# A nanobody against an AbiEii/AbiGii toxin family protein

A tyrosine on one of the target's helices sits in the middle of this binding site, with side chains from two nanobody loops gathered around it. The target is an Enterobacterales nucleotidyl transferase of the AbiEii/AbiGii toxin family, or possibly one domain of it.

Target sequence: MVIPIRWSCVKTLNEVMCDKLVSLVATTKYIRYRDLWDLPWLIQQNATYDIDLIRKKIQDYRIPNYDDLLAQRIQSIDRVVGDGSFSAEMRRFLPQAVFDRTLGREAFSQYLSSELKALLSALQQALKGEGGKVPFVM

Starting nanobody: QVQLQESGGGLVQPGGSLRLSCAASGFTFDIYIMRWYRQAPGEEREFVAFINDFFETINYADSVKGRFTISRDNGKNTLYLQMNSLKPEDTAVYFCVAKDSAGRTSWGQGTQVTVSS

Structure prediction before any mutation:
Amino acid sequence: MVIPIRWSCVKTLNEVMCDKLVSLVATTKYIRYRDLWDLPWLIQQNATYDIDLIRKKIQDYRIPNYDDLLAQRIQSIDRVVGDGSFSAEMRRFLPQAVFDRTLGREAFSQYLSSELKALLSALQQALKGEGGKVPFVM
Amino acid sequence: QVQLQESGGGLVQPGGSLRLSCAASGFTFDIYIMRWYRQAPGEEREFVAFINDFFETINYADSVKGRFTISRDNGKNTLYLQMNSLKPEDTAVYFCVAKDSAGRTSWGQGTQVTVSS
Repeated sequence: MVIPIRWSCVKTLNEVMCDKLVSLVATTKYIRYRDLWDLPWLIQQNATYDIDLIRKKIQDYRIPNYDDLLAQRIQSIDRVVGDGSFSAEMRRFLPQAVFDRTLGREAFSQYLSSELKALLSALQQALKGEGGKVPFVM
Repeated sequence: QVQLQESGGGLVQPGGSLRLSCAASGFTFDIYIMRWYRQAPGEEREFVAFINDFFETINYADSVKGRFTISRDNGKNTLYLQMNSLKPEDTAVYFCVAKDSAGRTSWGQGTQVTVSS
């Protein structure tokens, strides 16, 4: 009997990261503002994604245009992170002190944009078959 | 452009302690993530620890948890690594790394730590 994945905290965070990478890109009717926060946070928790799992999820959910959606998301990151709607949505979930040191500062929005673009660009390269693992280096 | 200078390395006996410093200059208030990496001869660079002022998060590699402590003094623009209970396998060049809000990464020159009887 193989040990279930849910017994490994790293594998559990990795699955969450895979789910969010698929949903942030593929959801077009609205912006998944929570994922913009959660993905950089998951990186800080040493989460990594499994490229084969992402390919499997893309196939299972029948997202044949994922590559196009990914390119579009990369180009939109600065706009959606800087959108007042993002700050307003996250203010509902974050304690005031957390908000003030993060989304209350322009440097944090620049940090989020930089991290999200790097992550999505690395995923784009990995889906082209250039590598199976996102480099840890920023 | 940020510039980083490590110091505090040296020779130490197993079980000993060292405190590394990394002085940062030329950067703005936008440096919010700083890291320590190390590289042993013939090996790839290995993550050691990071500190993120935005999320107020600190993480360590499993190999150093409980022995190493990362800290930052923003008033002096200095990152520290307190290394206790040092082992021969901690022998490496230790690098300070900073990432600015534009996503640019800067590396220090490194400081040698040698743990030997």

Nothing here is measured: every structure and every effect on binding is a model's prediction. Residues are numbered sequentially along each chain, not by an antibody scheme. Changes are always to the binder, and each variant is compared with the working design, the best so far.

That central tyrosine is target Y111. At the start, the binder's Y32, I33, F54 and F55 lie against it, and its N52 forms a hydrogen bond with it.

## CDR2 and the helical face

Does the D30G+F55L variant gain or lose predicted affinity? It loses affinity. Binder F55 nestles among target W37, P40, W41, Q44, F108 and Y111, while D30 only grazes target A107 and Q110. The variant cannot be placed reliably on the target. Losing the ring is the likelier cause, but the two changes are not separated.

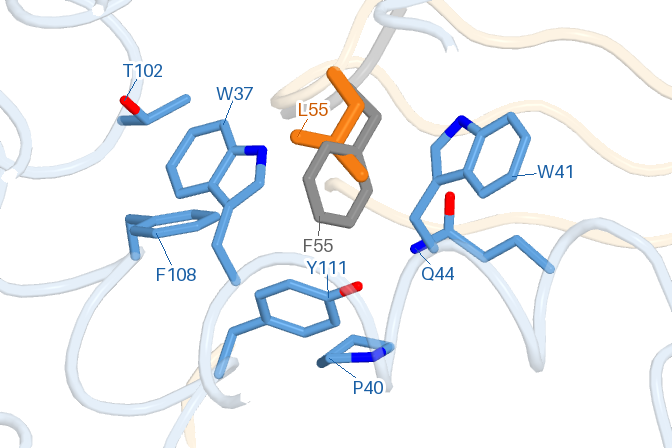
F55L near target W37, W41, F108 and Y111, with the old side chain gray, the new one orange and the target's residues blue. In every panel, a dashed line is a polar contact in that particular model; the discussion ignores those that don't recur across predictions.

Is it true that F55V is predicted to bind less tightly than the working design? It is true, and again no dependable pose emerges. This change stands alone. Valine is hydrophobic too, but probably too short to span the largely aromatic pocket that phenylalanine fills.

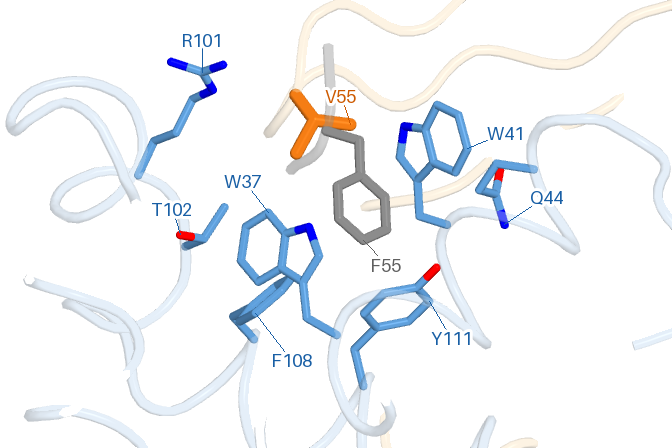
F55V, overlaid on the earlier pose, with target W37, W41, F108 and Y111.

## CDR1 and the surroundings of Y111

How would you characterise the predicted binding of Y32W+T57D+S101K+G103P? It is impaired, with no trustworthy pose. In the working design, Y32 rests on target Y111, T57 brushes Q44 and Q45, S101 hydrogen-bonds to Q110, and the backbone of G103 bonds to S114. Proline restricts a backbone and removes its amide hydrogen, but the added bulk or charges could equally be responsible.

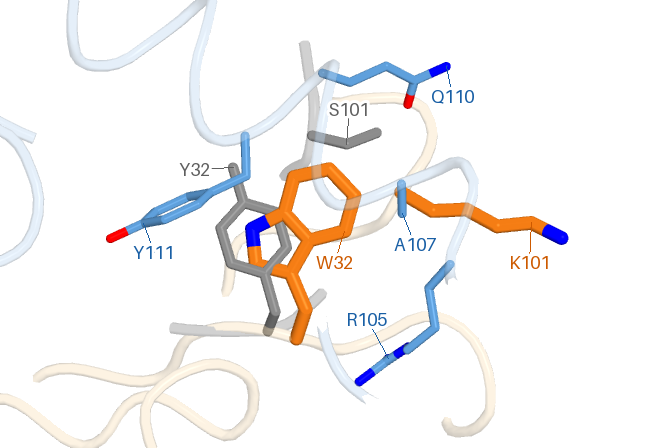
Y32W and S101K beside target R105, A107, Q110 and Y111.

What does Y32I do to the modelled strength of the complex? Nothing notable, so the starting design stays. Isoleucine gives up the contact with target Y111, while binder D30 gains a salt bridge to target R105. Either these offset each other or the ring at 32 contributes little.

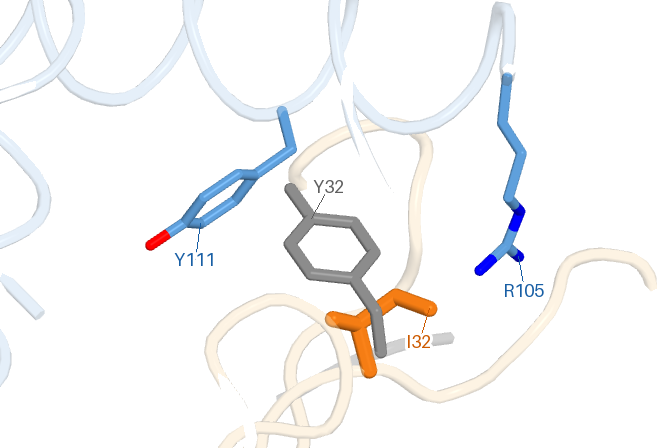
Y32I with target R105 and Y111.

Does F29V+I33F+F54L+G103A raise, lower or preserve predicted binding? It lowers it, leaving the pose uncertain. Binder F29 has no stable contact to lose, but I33 touches target Y111 and G103 bonds to S114. F54 lies against target R105, A107, F108 and Y111, and its backbone bonds to R101. With so much at stake, no one change can be blamed.

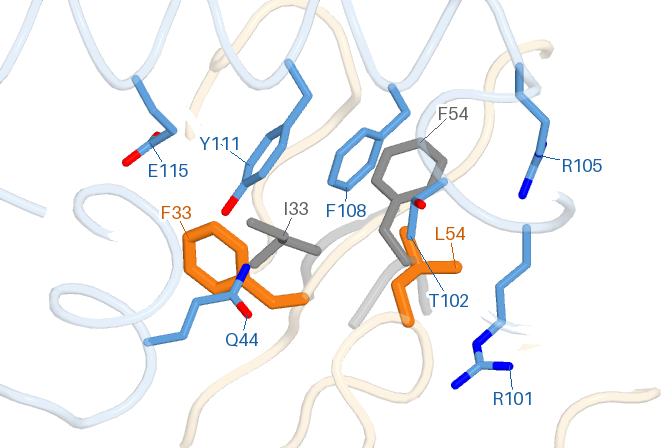
F54L and I33F among target R101, R105, F108 and Y111.

## The stretch from target R101 to Y111

Is F54Q expected to gain or lose affinity? It loses affinity, and the model finds no convincing placement. Glutamine could in principle keep the backbone bond to target R101, so the loss probably reflects the missing ring, whose flat, nonpolar face suits A107, F108 and Y111.

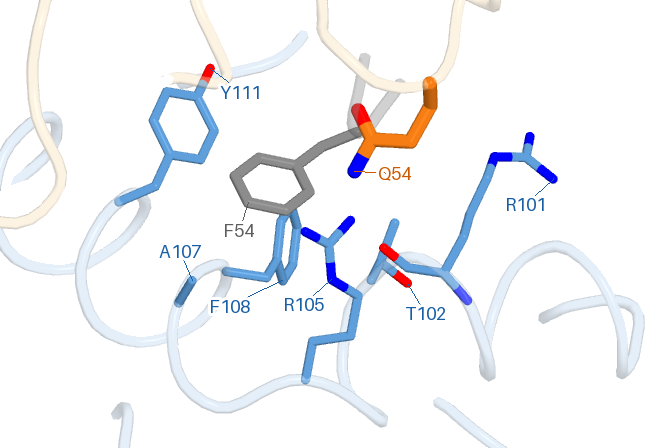
F54Q, overlaid on the earlier pose, with target R101, A107, F108 and Y111.

True or false: does F54S+S101H bind less tightly in the prediction? True, and its pose is unresolved. Serine offers even less surface than glutamine to replace the F54 ring, which fits the previous result. Histidine also replaces the serine that bonds to target Q110, and its share of the loss is unknown.

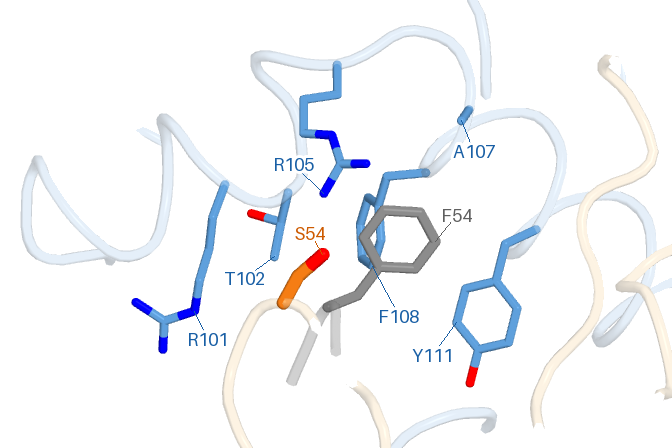
F54S, overlaid on the earlier pose, with target R105, A107, F108 and Y111.

What is the computed binding outcome of S101V? Binding improves greatly, and this becomes the working design. Serine touches and hydrogen-bonds to target Q110; valine gives up that bond but fits against A107, Q110 and Y111 together. Covering this partly nonpolar patch seems worth more than the bond. Nearby, binder D30 gains a salt bridge to target R105, I31 meets A107, and the backbone of A102 bonds to S114.

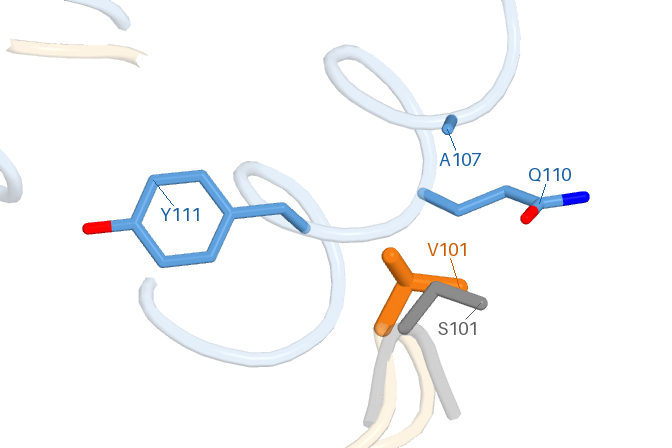
S101V against target A107, Q110 and Y111.

## CDR2 and target Q44

What does F55L+N59S do to the predicted strength of the complex? It weakens it greatly, and no reliable pose remains. Binder N59 hydrogen-bonds to target N46 and the backbone of Q44, which the shorter serine may not reach. Leucine again removes the ring from the pocket lined by target W37 and W41, and V101 does not make up for this pair.

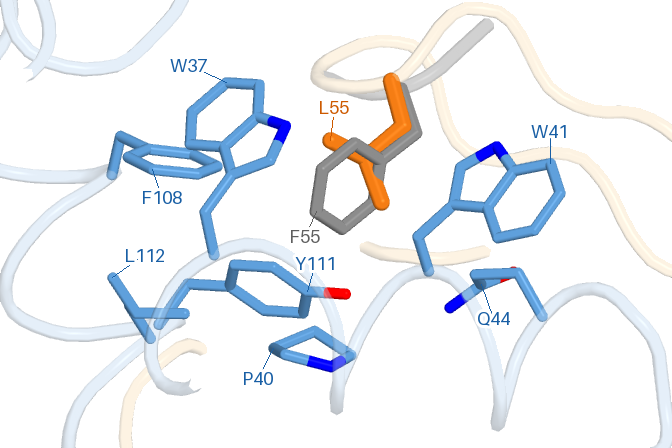
F55L with target W37, P40, W41, Q44, F108 and Y111.

Is D30E+I33L+N52H+N59H predicted to raise, lower or preserve binding? It raises it, and all four changes are carried forward. E30 keeps the salt bridge to target R105 and, being longer, also touches A107. H52 loses asparagine's hydrogen bond to target Q44 but keeps the one to Y111, and lies against both. Binder Y32 gains contact with target Y111 and a bond to E115.

There are costs. L33 leaves target Y111, H59 trades its hydrogen bonds for a glancing contact with N46, and binder I31 and F55 lose touch with A107 and F108 respectively. The gain belongs to the set as a whole.

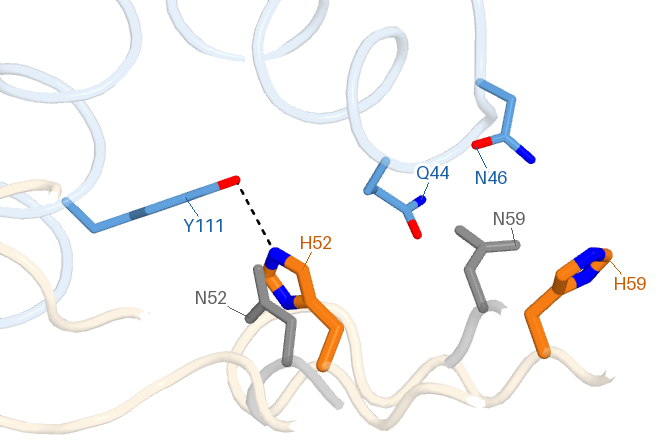
N52H and N59H near target Q44, N46 and Y111.

## CDR3 and the edges of the site

Does K99R gain or lose modelled affinity? It loses affinity and is set aside. Arginine keeps lysine's salt bridge to target E115, and binder F55 even regains F108. The contacts do not explain the loss.

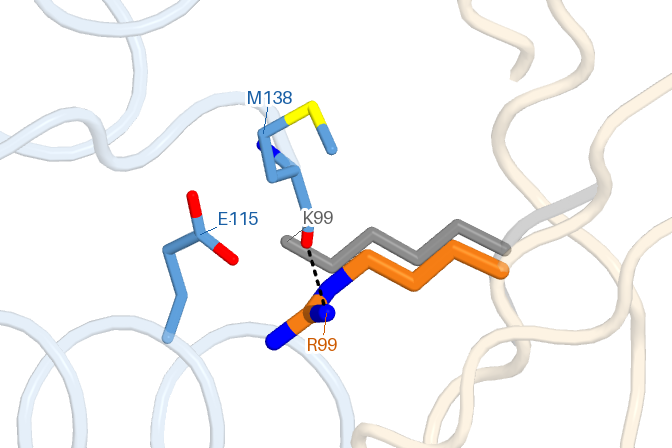
K99R with target E115 and M138.

Would it be true to say that F29N is predicted to bind less tightly? No, it binds more tightly and becomes the working design. Both side chains merely skim target Q110. Removing an outlying hydrophobic ring might help CDR1 settle, but the contacts offer no evidence for that.

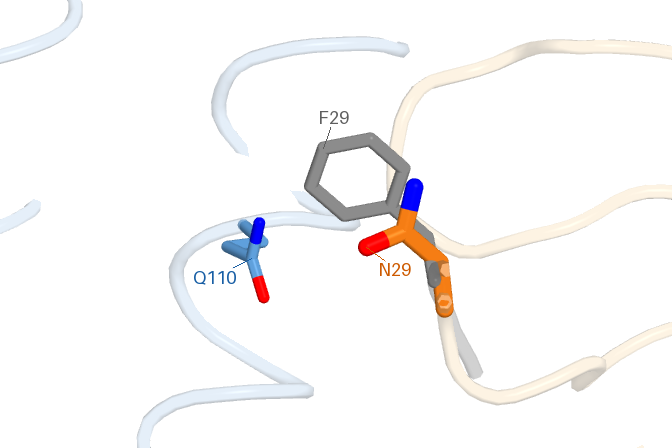
F29N near target Q110.

With N29 in place, how would you describe the predicted binding of K99R? It is impaired, so lysine stays. The salt bridge to target E115 again persists, showing that the same charge and partner need not give the same result.

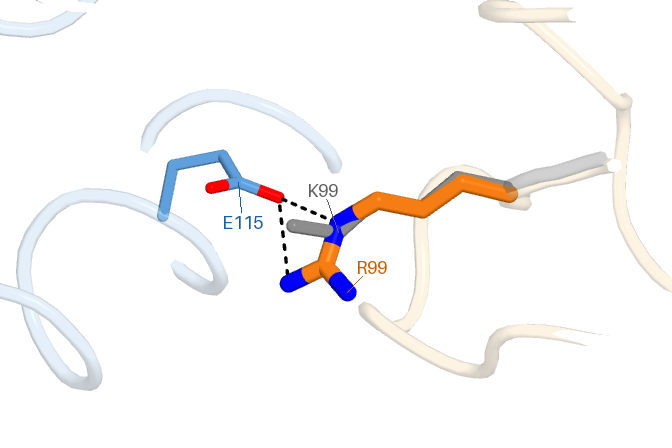
K99R beside target E115.

What does K99R+T105D do to the computed strength of the complex? It strengthens it, and both changes are kept. R99 now leaves target E115 and bonds to the backbone of F136, in the C-terminal tail. Binder R35 bonds to the backbone of target V137, F50 meets V137, and framework F47 meets M138, while Y32 loses its bond to E115.

Neither threonine nor aspartate at binder position 105 holds a steady target contact, yet adding T105D turns the K99R loss into a gain. Perhaps its negative charge helps orient the arginine toward the tail. T105D is not tested alone.

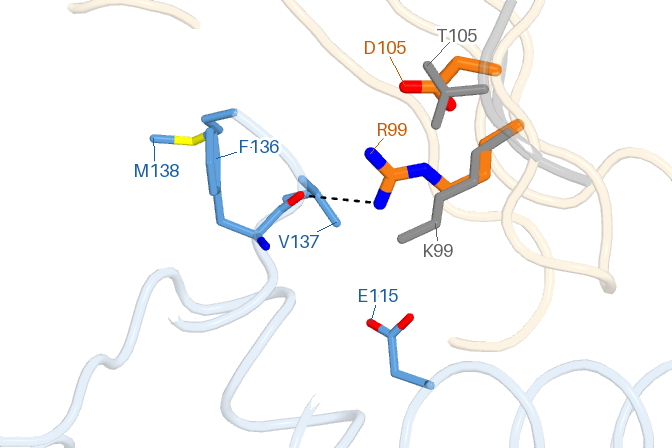
K99R and T105D with target E115, F136, V137 and M138.

## The CDR2 aromatic pair

Does F54Q+F55M raise, lower or preserve expected binding? It lowers it sharply, with no credible pose, and is discarded. Binder F54 covers target A107, F108 and Y111, and F55 covers W37, P40, W41, Q44 and Y111. Two flexible chains probably cannot replace these flat rings, although F54Q is harmful by itself and methionine's share is unknown.

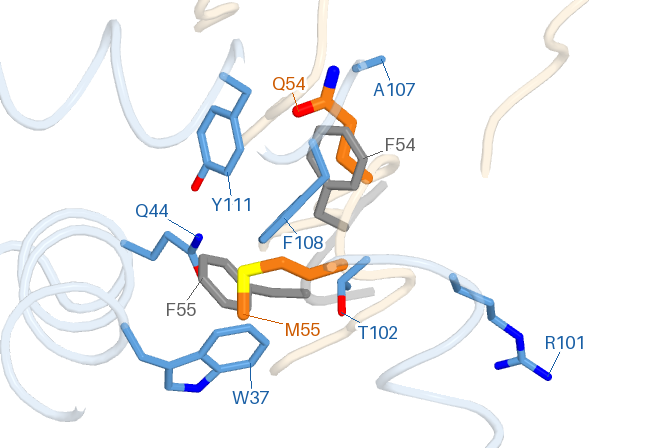
F54Q and F55M among target W37, Q44, F108 and Y111.

## What the target wants

The best design carries F29N+D30E+I33L+N52H+N59H+K99R+S101V+T105D. It is predicted to bind far better than the start, with a confidently modelled interface.

Final nanobody: QVQLQESGGGLVQPGGSLRLSCAASGFTNEIYLMRWYRQAPGEEREFVAFIHDFFETIHYADSVKGRFTISRDNGKNTLYLQMNSLKPEDTAVYFCVARDVAGRDSWGQGTQVTVSS

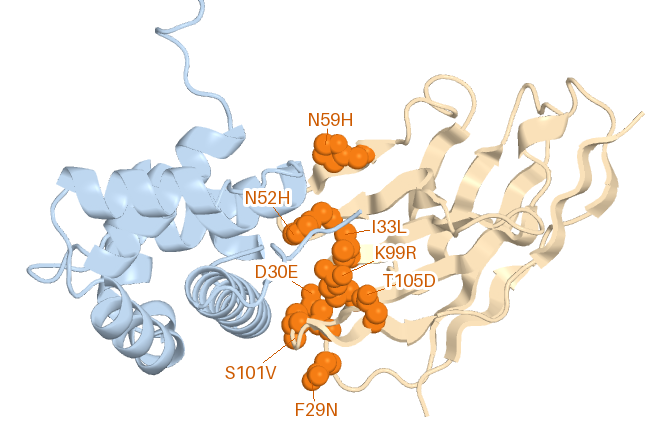
The final complex, target pale blue and binder pale orange, with side chains that differ from the start as orange spheres.

The predictions favor phenylalanine at binder positions 54 and 55, one against target A107, F108 and Y111, the other against W37, P40, W41 and Q44. They also favor a compact hydrophobic side chain, valine, at binder 101 beside target A107, Q110 and Y111.

Around that core, the favored design has H52 bonding to target Y111, T57 bonding to Q44, and acidic E30 and E56 pairing with target R105 and R101, though these are not tested singly. Asparagine is preferred to phenylalanine at binder 29. The target's tail is held by backbone bonds from binder R35 and R99 and nonpolar contacts from L33, F47 and F50.

The predictions argue against arginine at binder 99 without D105, and above all against giving up either ring at 54 or 55: every variant that does so loses its reliable pose.